# Mutations in a minibinder against an archaeal phasin domain-containing protein

Target, a phasin domain-containing protein from Archaea: MDDKELRSIAEKYAEQVAKMASEAGQVLDRTMAAMDASARQAYEEITRGSRPHTEEMKKLAKDIVGEIKNDIPRMRSELKELESKARQKLRNLQGK

Starting binder: SRKKELKRISAEVEFEIIMSMAEMWEKMRSKRQRRLEKIVEKAGPGSEAYIKLEKFFEKIDKELEEFIEKQLKRAKEKLKKAEKE

A model of the two together, with the target as the first chain:
């Protein structure tokens, strides 16, 4: 098998890694969009209540939503780094 | 062969990436669970706010779990093919 064929195969697998990472990012993007919609609805439901713990419950709900909205961009960044390293590893194996 | 080695490594790096995603998600889920438990403690069972949040997260968790399962199956199949070659 010559170097040109090996290079082509390695690039095919690198593109497969990129596609998987893109699909993972789309899952995370849908999560973020759903969190934005659900955060407004959850806050409205809590503020409508006359229960004794309404303010504390609003804070807890906001904290949960806020943690996820902070963590998802961090996950996307880490997935991007892992993708980059994986693609480099595949390209290095073909070329040494 | 080099072709077999590249296919095996491809399956291994895909497996590593998806397992890392699963681990990061489980850490997020663990933090979320602690806060949901505080809501239940304060509001009692049957709280409307708790129920709505729980159903929302169940839907999100299911989508992620299905994605992870699909990718793990794909990586395992790729590895199995590489071993036959």
């Amino acid at each position: 098998m010559d170097d040109k064929e090996l290079r082509s195969i390695a690039e095919k697998y690198a593109e497969q890694v990129a596609k998987m990472a893109s699909e993972a990012g789309q899952v995370l993007d849908r999560t973020m969009a759903a969190m934005d919609a659900s955060a407004r609805q959850a806050y409205e439901e809590i503020t409508r209540g006359s229960r004794p713990h309404t303010e504390e419950m609003k804070k807890l709900a906001k904290d949960i939503v806020g943690e996820i909205k902070n963590d998802i961009p961090r996950m996307r960044s880490e997935l991007k780094e892992l993708e980059s390293k994986a693609r480099q590893k595949l390209r290095n194996l073909q070329g040494k | 062969s080099r072709k077999k080695e590249l296919k095996r490594i491809s399956a291994e790096v895909e497996f590593e990436i998806i397992m890392s995603m699963a681990e990061m998600w489980e850490k997020m889920r663990s933090k979320r669970q602690r806060r949901l438990e505080k809501i239940v403690e304060k509001a009692g069972p049957g709280s409307e706010a708790y129920i709505k949040l729980e159903k929302f997260f169940e839907k999100i968790d299911k989508e992620l779990e299905e994605f992870i399962e699909k990718q793990l199956k794909r990586a395992k199949e790729k590895l199995k093919k590489a071993e036959k070659e």

All structures and outcomes below reflect a model's prediction of the interface, not laboratory measurements.

## R2V/W25H/F67V

In the starting binder, R2 contacted target L6 and hydrogen-bonded to the target's L93 backbone. Binder W25 lay against target T31 and M75, and F67 against target E23, A24 and V27. The candidate was predicted to bind far more weakly than the starting design. It could not be placed reliably, perhaps because two large aromatic side chains had shrunk at once.

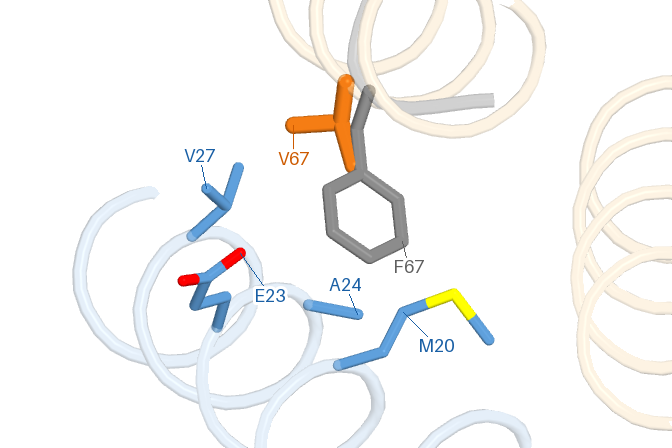
F67V beside target M20, E23, A24 and V27, with the old side chain gray, the new one orange and target residues blue. Dashes in these pictures mark polar contacts in a single prediction; the text counts only contacts that most of the models share.

## K3R/L6K/R74K

Binder K3 touched target M1 and I9, binder L6 met target A10 and Y13, and binder R74 had no stable partner. With these mutations, the modelled grip was much looser than the starting design's. No dependable binding mode emerged. The charge introduced at position 6, a nonpolar contact, was a plausible cause.

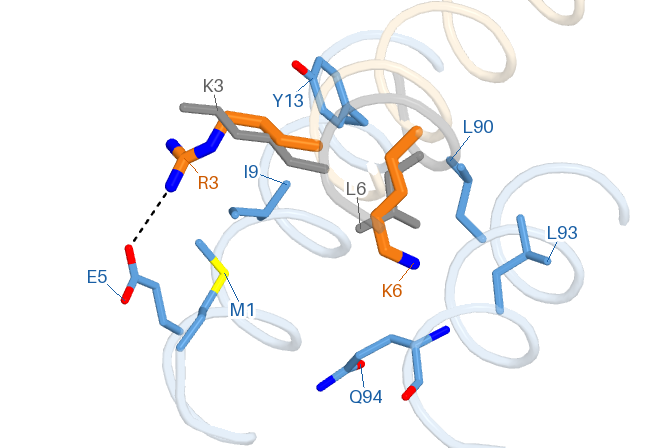
L6K and K3R near target M1, E5, I9, Y13 and L93.

## E14Q/F56D/Q71E

Binder E14 and Q71 both touched target M20, while F56 covered target A34, M35 and S38. Computationally, the candidate bound comparably to the starting design, which was retained. Q14 added contacts with target Q16 and V17, and D56 hydrogen-bonded to target S38, but E71 sat near the like charge of target E23. Gains and losses may have cancelled, and the ring at 56 appeared dispensable.

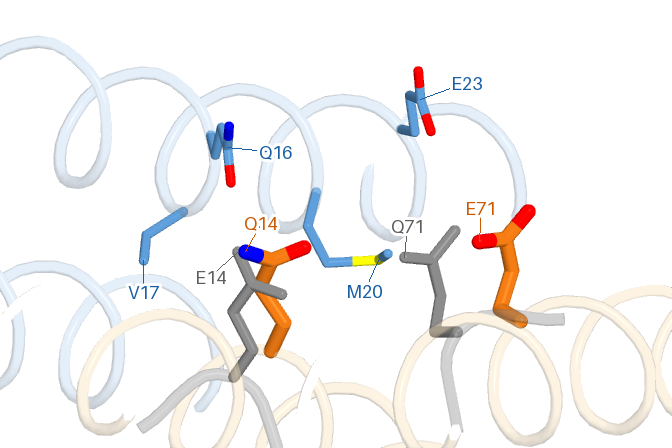
E14Q and Q71E with target Q16, V17, M20 and E23.

## R35I/F57Q/R74F

Binder R35 touched target I64 and formed salt bridges with target D63 and E67. Binder F57 contacted target M35, I64 and I68, and R74 had no lasting contact. The result was a far looser predicted binder than the starting design. I35 kept only target I64, while Q57 and F74 engaged nothing consistently. Losing the phenylalanine's hydrophobic packing probably contributed.

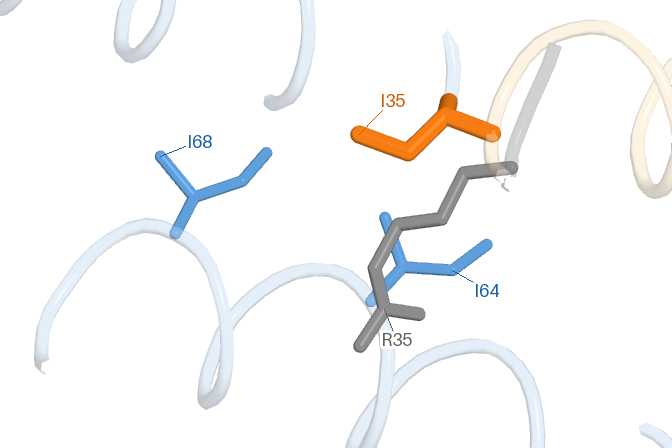
R35I near target I64 and I68, with the old binder superimposed on the new pose.

## R35E/A49L

This candidate reversed the charge of binder R35, which paired with target D63 and E67, and enlarged A49, which touched target I46. Predicted affinity fell below that of the starting design. E35 still met target I64 but lay close to target E67, suggesting repulsion between the acids. L49 contacted target M57 and A61 instead of I46.

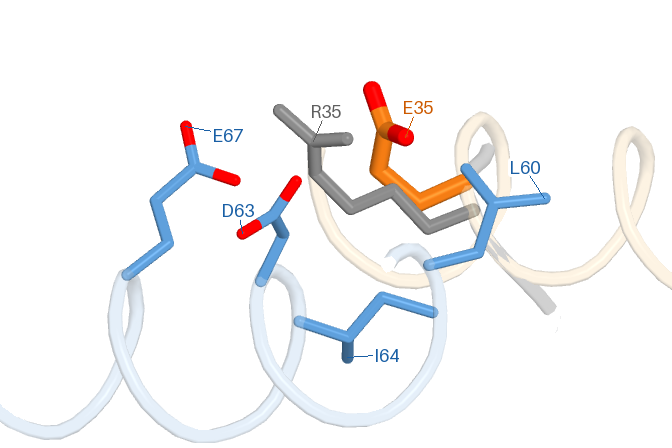
R35E among target L60, D63, I64 and E67.

## K7R/F67L/R74S

Binder K7 rested on target Y13, F67 on target E23, A24 and V27, and R74 had no regular partner. This binder was computed to bind far more weakly than the starting design. Its placement was too uncertain to assign contacts. Leucine preserved hydrophobicity at 67 but may have offered too little surface.

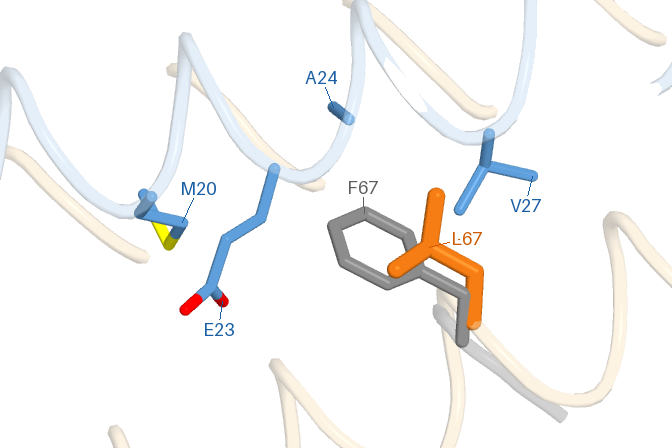
F67L beside target M20, E23, A24 and V27.

## R32M/K52R/F67R

Binder R32 made no persistent contact, K52 formed a salt bridge with target E45, and F67 occupied the patch around target A24. Once mutated, the binder was expected to hold the target much more loosely than the starting design. The model found no convincing arrangement. Arginine could in principle pair with target E23, but probably suited the nonpolar A24 and V27 poorly.

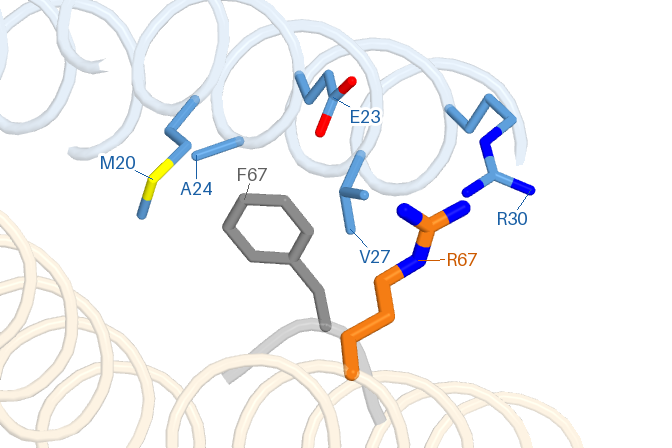
F67R near target M20, E23, A24, V27 and R30.

## I17L/E48K/F67A

Binder I17 contacted target M20 and L82, E48 lay near the like-charged target E45, and F67 covered target E23, A24 and V27. Computationally, the candidate bound very unfavorably compared with the starting design. No trustworthy complex was obtained. Every candidate that had removed the ring at 67 shared this outcome, implicating that position, although it was never mutated alone.

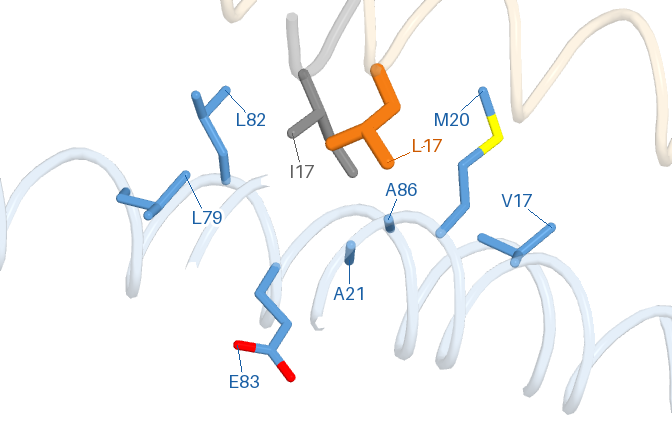
I17L among target V17, M20, L79, L82 and A86.

## M21N/M24W/K42M

Binder M21 touched target A24, L28 and L79, and M24 touched target M75, E78 and L79. Binder K42 formed a salt bridge with target E56. The candidate was a looser predicted binder than the starting design. W24 spread over target L28, I68, I72 and M75 and hydrogen-bonded to target D71, but N21 only grazed the target, and M42 traded its salt bridge for packing. Binder W25 and M28 both lost target M75, suggesting that the new ring displaced existing contacts.

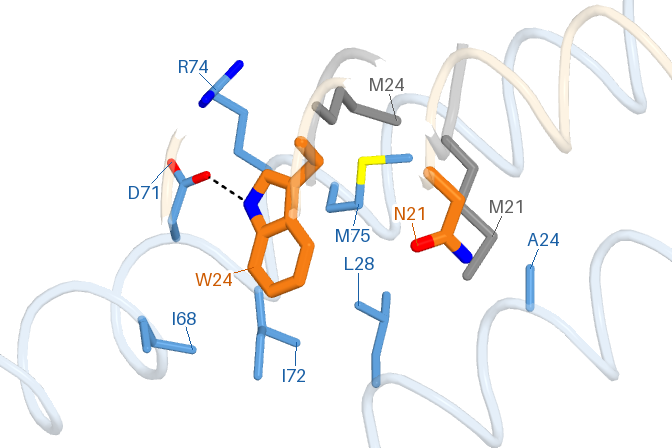
M24W and M21N with target A24, L28, I68, D71, I72 and M75.

## R2G/R35N/K38R

Binder R2 contacted target L6 and the L93 backbone, R35 bridged to target D63 and E67, and K38 lay on target L60. With these mutations, predicted affinity rose above that of the starting design, and the candidate became the best design so far. G2 only brushed target L6, N35 touched target I64, R38 retained target L60, and binder K42 gained target M57. These contacts did not readily explain the improvement, but the salt bridges at 35 were evidently not essential.

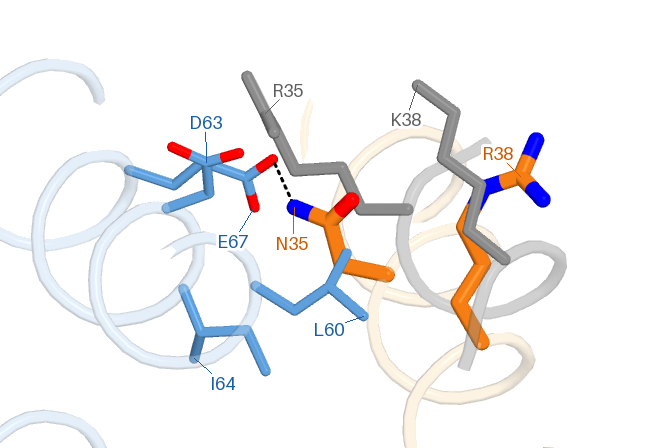
R35N and K38R beside target L60, D63, I64 and E67.

## K27R/E63D/F67W

Binder K27 and E63 had no consistent partners, while F67 lay against target E23, A24 and V27. This binder was predicted to bind more strongly than the best design so far, and its mutations were carried forward. W67 contacted target M20, E23 and A24 and hydrogen-bonded to the M20 backbone. D63 touched target V27 and formed a salt bridge with target R30, while R27 remained unengaged. Both the indole, which combines a broad ring with a hydrogen-bond donor, and the new charge pair may have helped.

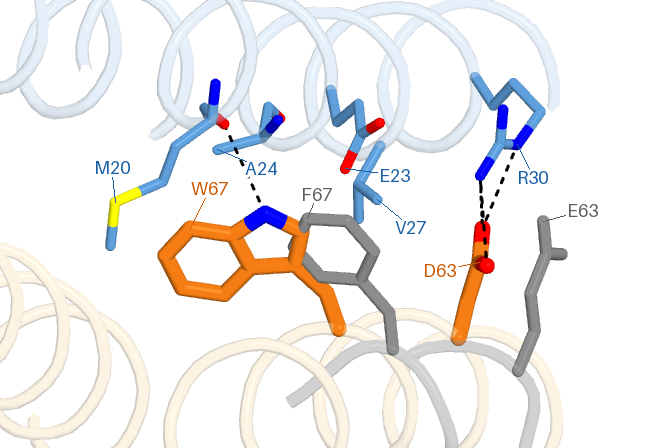
F67W and E63D with target M20, E23, A24, V27 and R30.

## I9Q/S10E/R74M

Binder I9 contacted target K89 and L93, S10 faced target Y13, and R74 skimmed target Q16. After mutation, the modelled grip was far looser than that of the best design so far. Q9 kept only target L93, E10 stayed on target Y13, and M74 found no stable partner. Binder D63 also lost its salt bridge to target R30. Larger polar groups at 9 and 10 may have fitted this largely nonpolar surface badly.

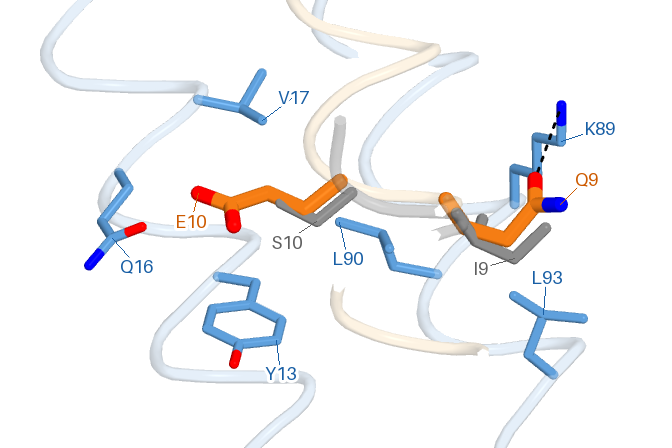
I9Q and S10E near target Y13, V17, K89, L90 and L93.

## K3V/I17W/R38W

Binder K3 touched target M1 and I9 and paired with target E5. Binder I17 met target M20 and L82, and R38 met target L60. Computationally, the candidate bound much less favorably than the best design so far. V3 kept only target I9, W38 stayed on target L60, and W17 additionally reached target A21 and L79. The binder shifted, and its M21 lost target L28 and M75, suggesting that tryptophan was too bulky at 17.

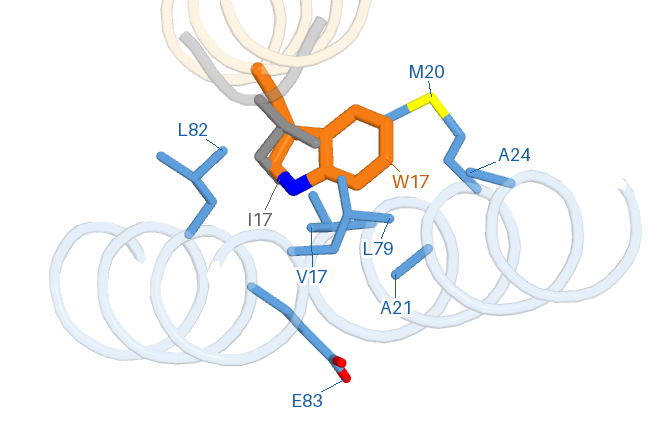
I17W among target M20, A21, L79 and L82.

## G2V/S10V/M24I

Binder G2 made only marginal contact with target L6, S10 touched target Y13, and M24 touched target M75 and E78. The outcome was a much looser predicted binder than the best design so far. V2 engaged target L6, V10 added target V17, and I24 exchanged target E78 for L28. However, binder M21 lost target M75 and L79. The β-branched replacements, which favor helices less than methionine does, may have disturbed the fit.

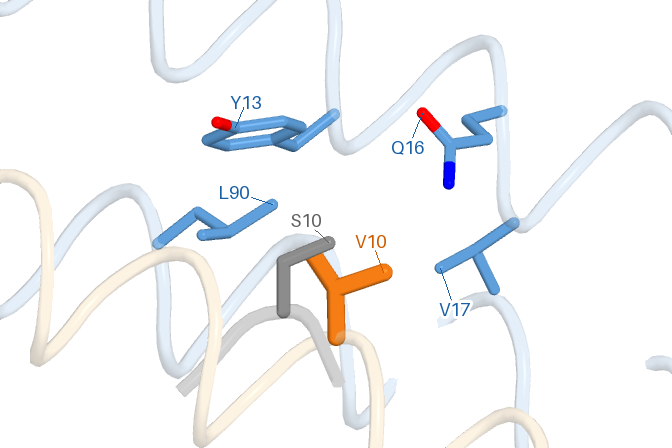
S10V near target Y13, Q16, V17 and L90.

## F56T/K59A

Binder F56 covered target A34, M35 and S38, whereas K59 had no steady partner. With both mutations in place, predicted affinity exceeded that of the best design so far, and both were kept. T56 preserved the ring's contacts and added a hydrogen bond to target S38, while A59 remained unengaged. The backbone of binder A43 also gained a hydrogen bond to target R51. Threonine may have offered both the polar bond seen with aspartate and a methyl group for packing, though its effect was not isolated.

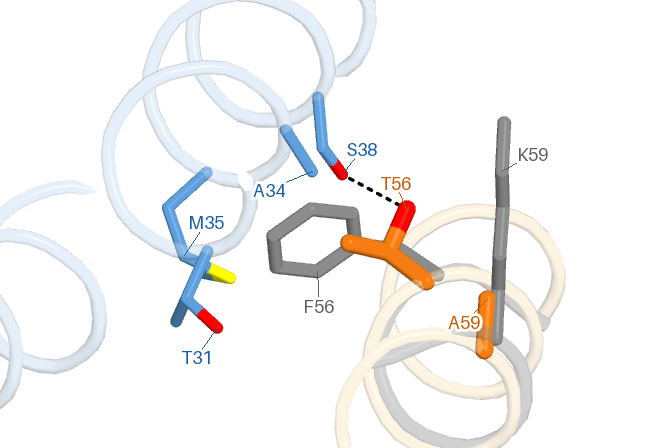
F56T and K59A with target T31, A34, M35 and S38.

## L6W/R38W

Binder L6 nestled among target L6, I9, A10, Y13 and L93, and R38 rested on target L60. This binder was computed to bind far more weakly than the best design so far. W6 lost target L6 but reached target L90 and Q94, and W38 added target E56. The hydrogen bond from binder A43 to target R51 disappeared. The rings may have spoiled an already close fit, and R38W had now appeared in two much weaker predicted binders.

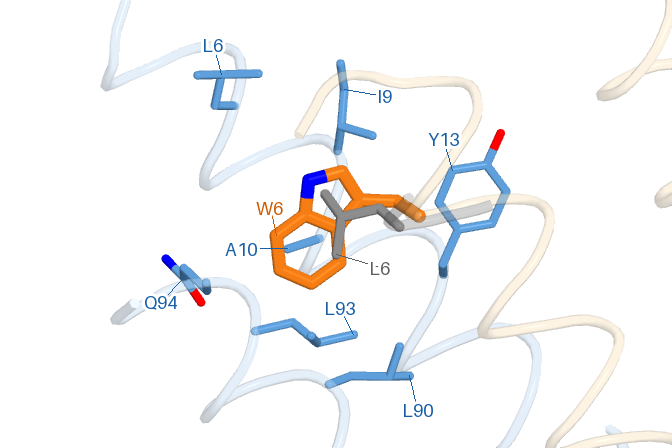
L6W among target L6, I9, A10, Y13, L90, L93 and Q94.

## M24A/K31F/L64I

Binder M24 contacted target M75 and E78, K31 formed a salt bridge with target D71 near target R74, and L64 touched target V27. With these changes, the expected grip was much looser than that of the best design so far. A24 kept only target M75, F31 lay against target D63, I64 and E67, and I64 of the binder retained target V27. Binder M21 and W25 also lost hydrophobic contacts. Thinner central packing and a ring beside acidic residues probably both contributed.

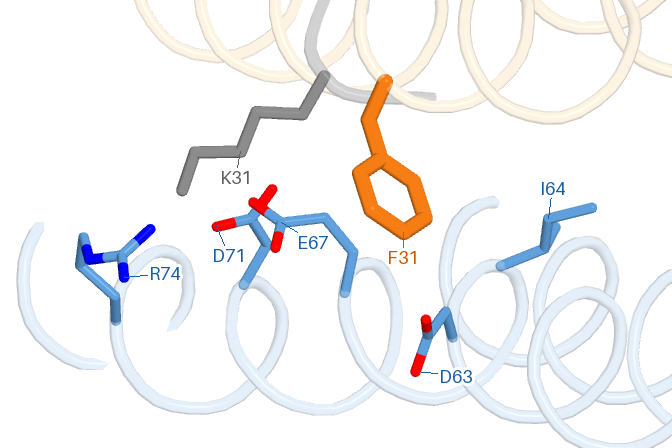
K31F near target D63, I64, E67, D71 and R74.

## Final design

The best design overall carried R2G/K27R/R35N/K38R/F56T/K59A/E63D/F67W. It was predicted to bind far more strongly than the starting design, with a confidently modelled interface.

Final binder: SGKKELKRISAEVEFEIIMSMAEMWERMRSKRQRNLERIVEKAGPGSEAYIKLEKTFEAIDKDLEEWIEKQLKRAKEKLKKAEKE

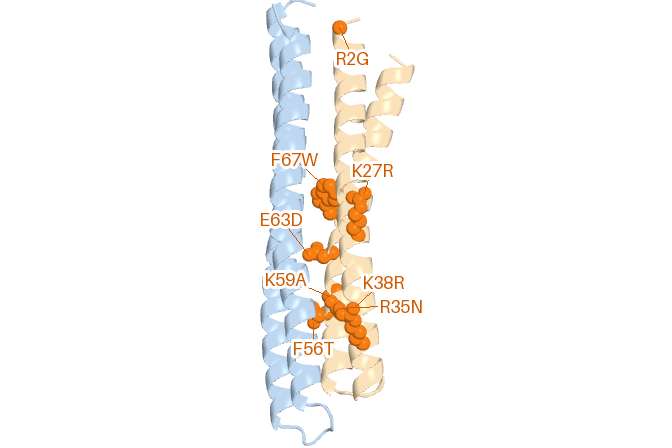
The final complex, with the target pale blue, the binder pale orange and side chains that differ from the start shown as orange spheres.

## What the predictions favor

The predictions favored a continuous, closely fitted hydrophobic face. On the binder's first helix, L6, I9, I17, M21, M24 and W25 covered a surface that included target Y13, M20, L28, M75, L79 and L82, with the small S10 facing target Y13. On the second helix, F57 met target M35 and I64, and position 67 favored a large aromatic side chain, with tryptophan bonding to the target's M20 backbone.

Polar positions favored matched partners: binder K31 with target D71, K42 with target E56, K52 with target E45, and D63 with target R30. Small neutral hydrogen-bonding residues suited positions 35 and 56, where the final design's N35 bonded to target E67 and T56 to target S38.

The predictions disfavored candidates that lost the ring at 67, placed an acid at 35, or put polar residues at 6, 9, 21 or 57. They also disfavored those with tryptophan at 6, 17, 24 or 38, even when it added contacts. Because every candidate combined mutations, these preferences remain inferences.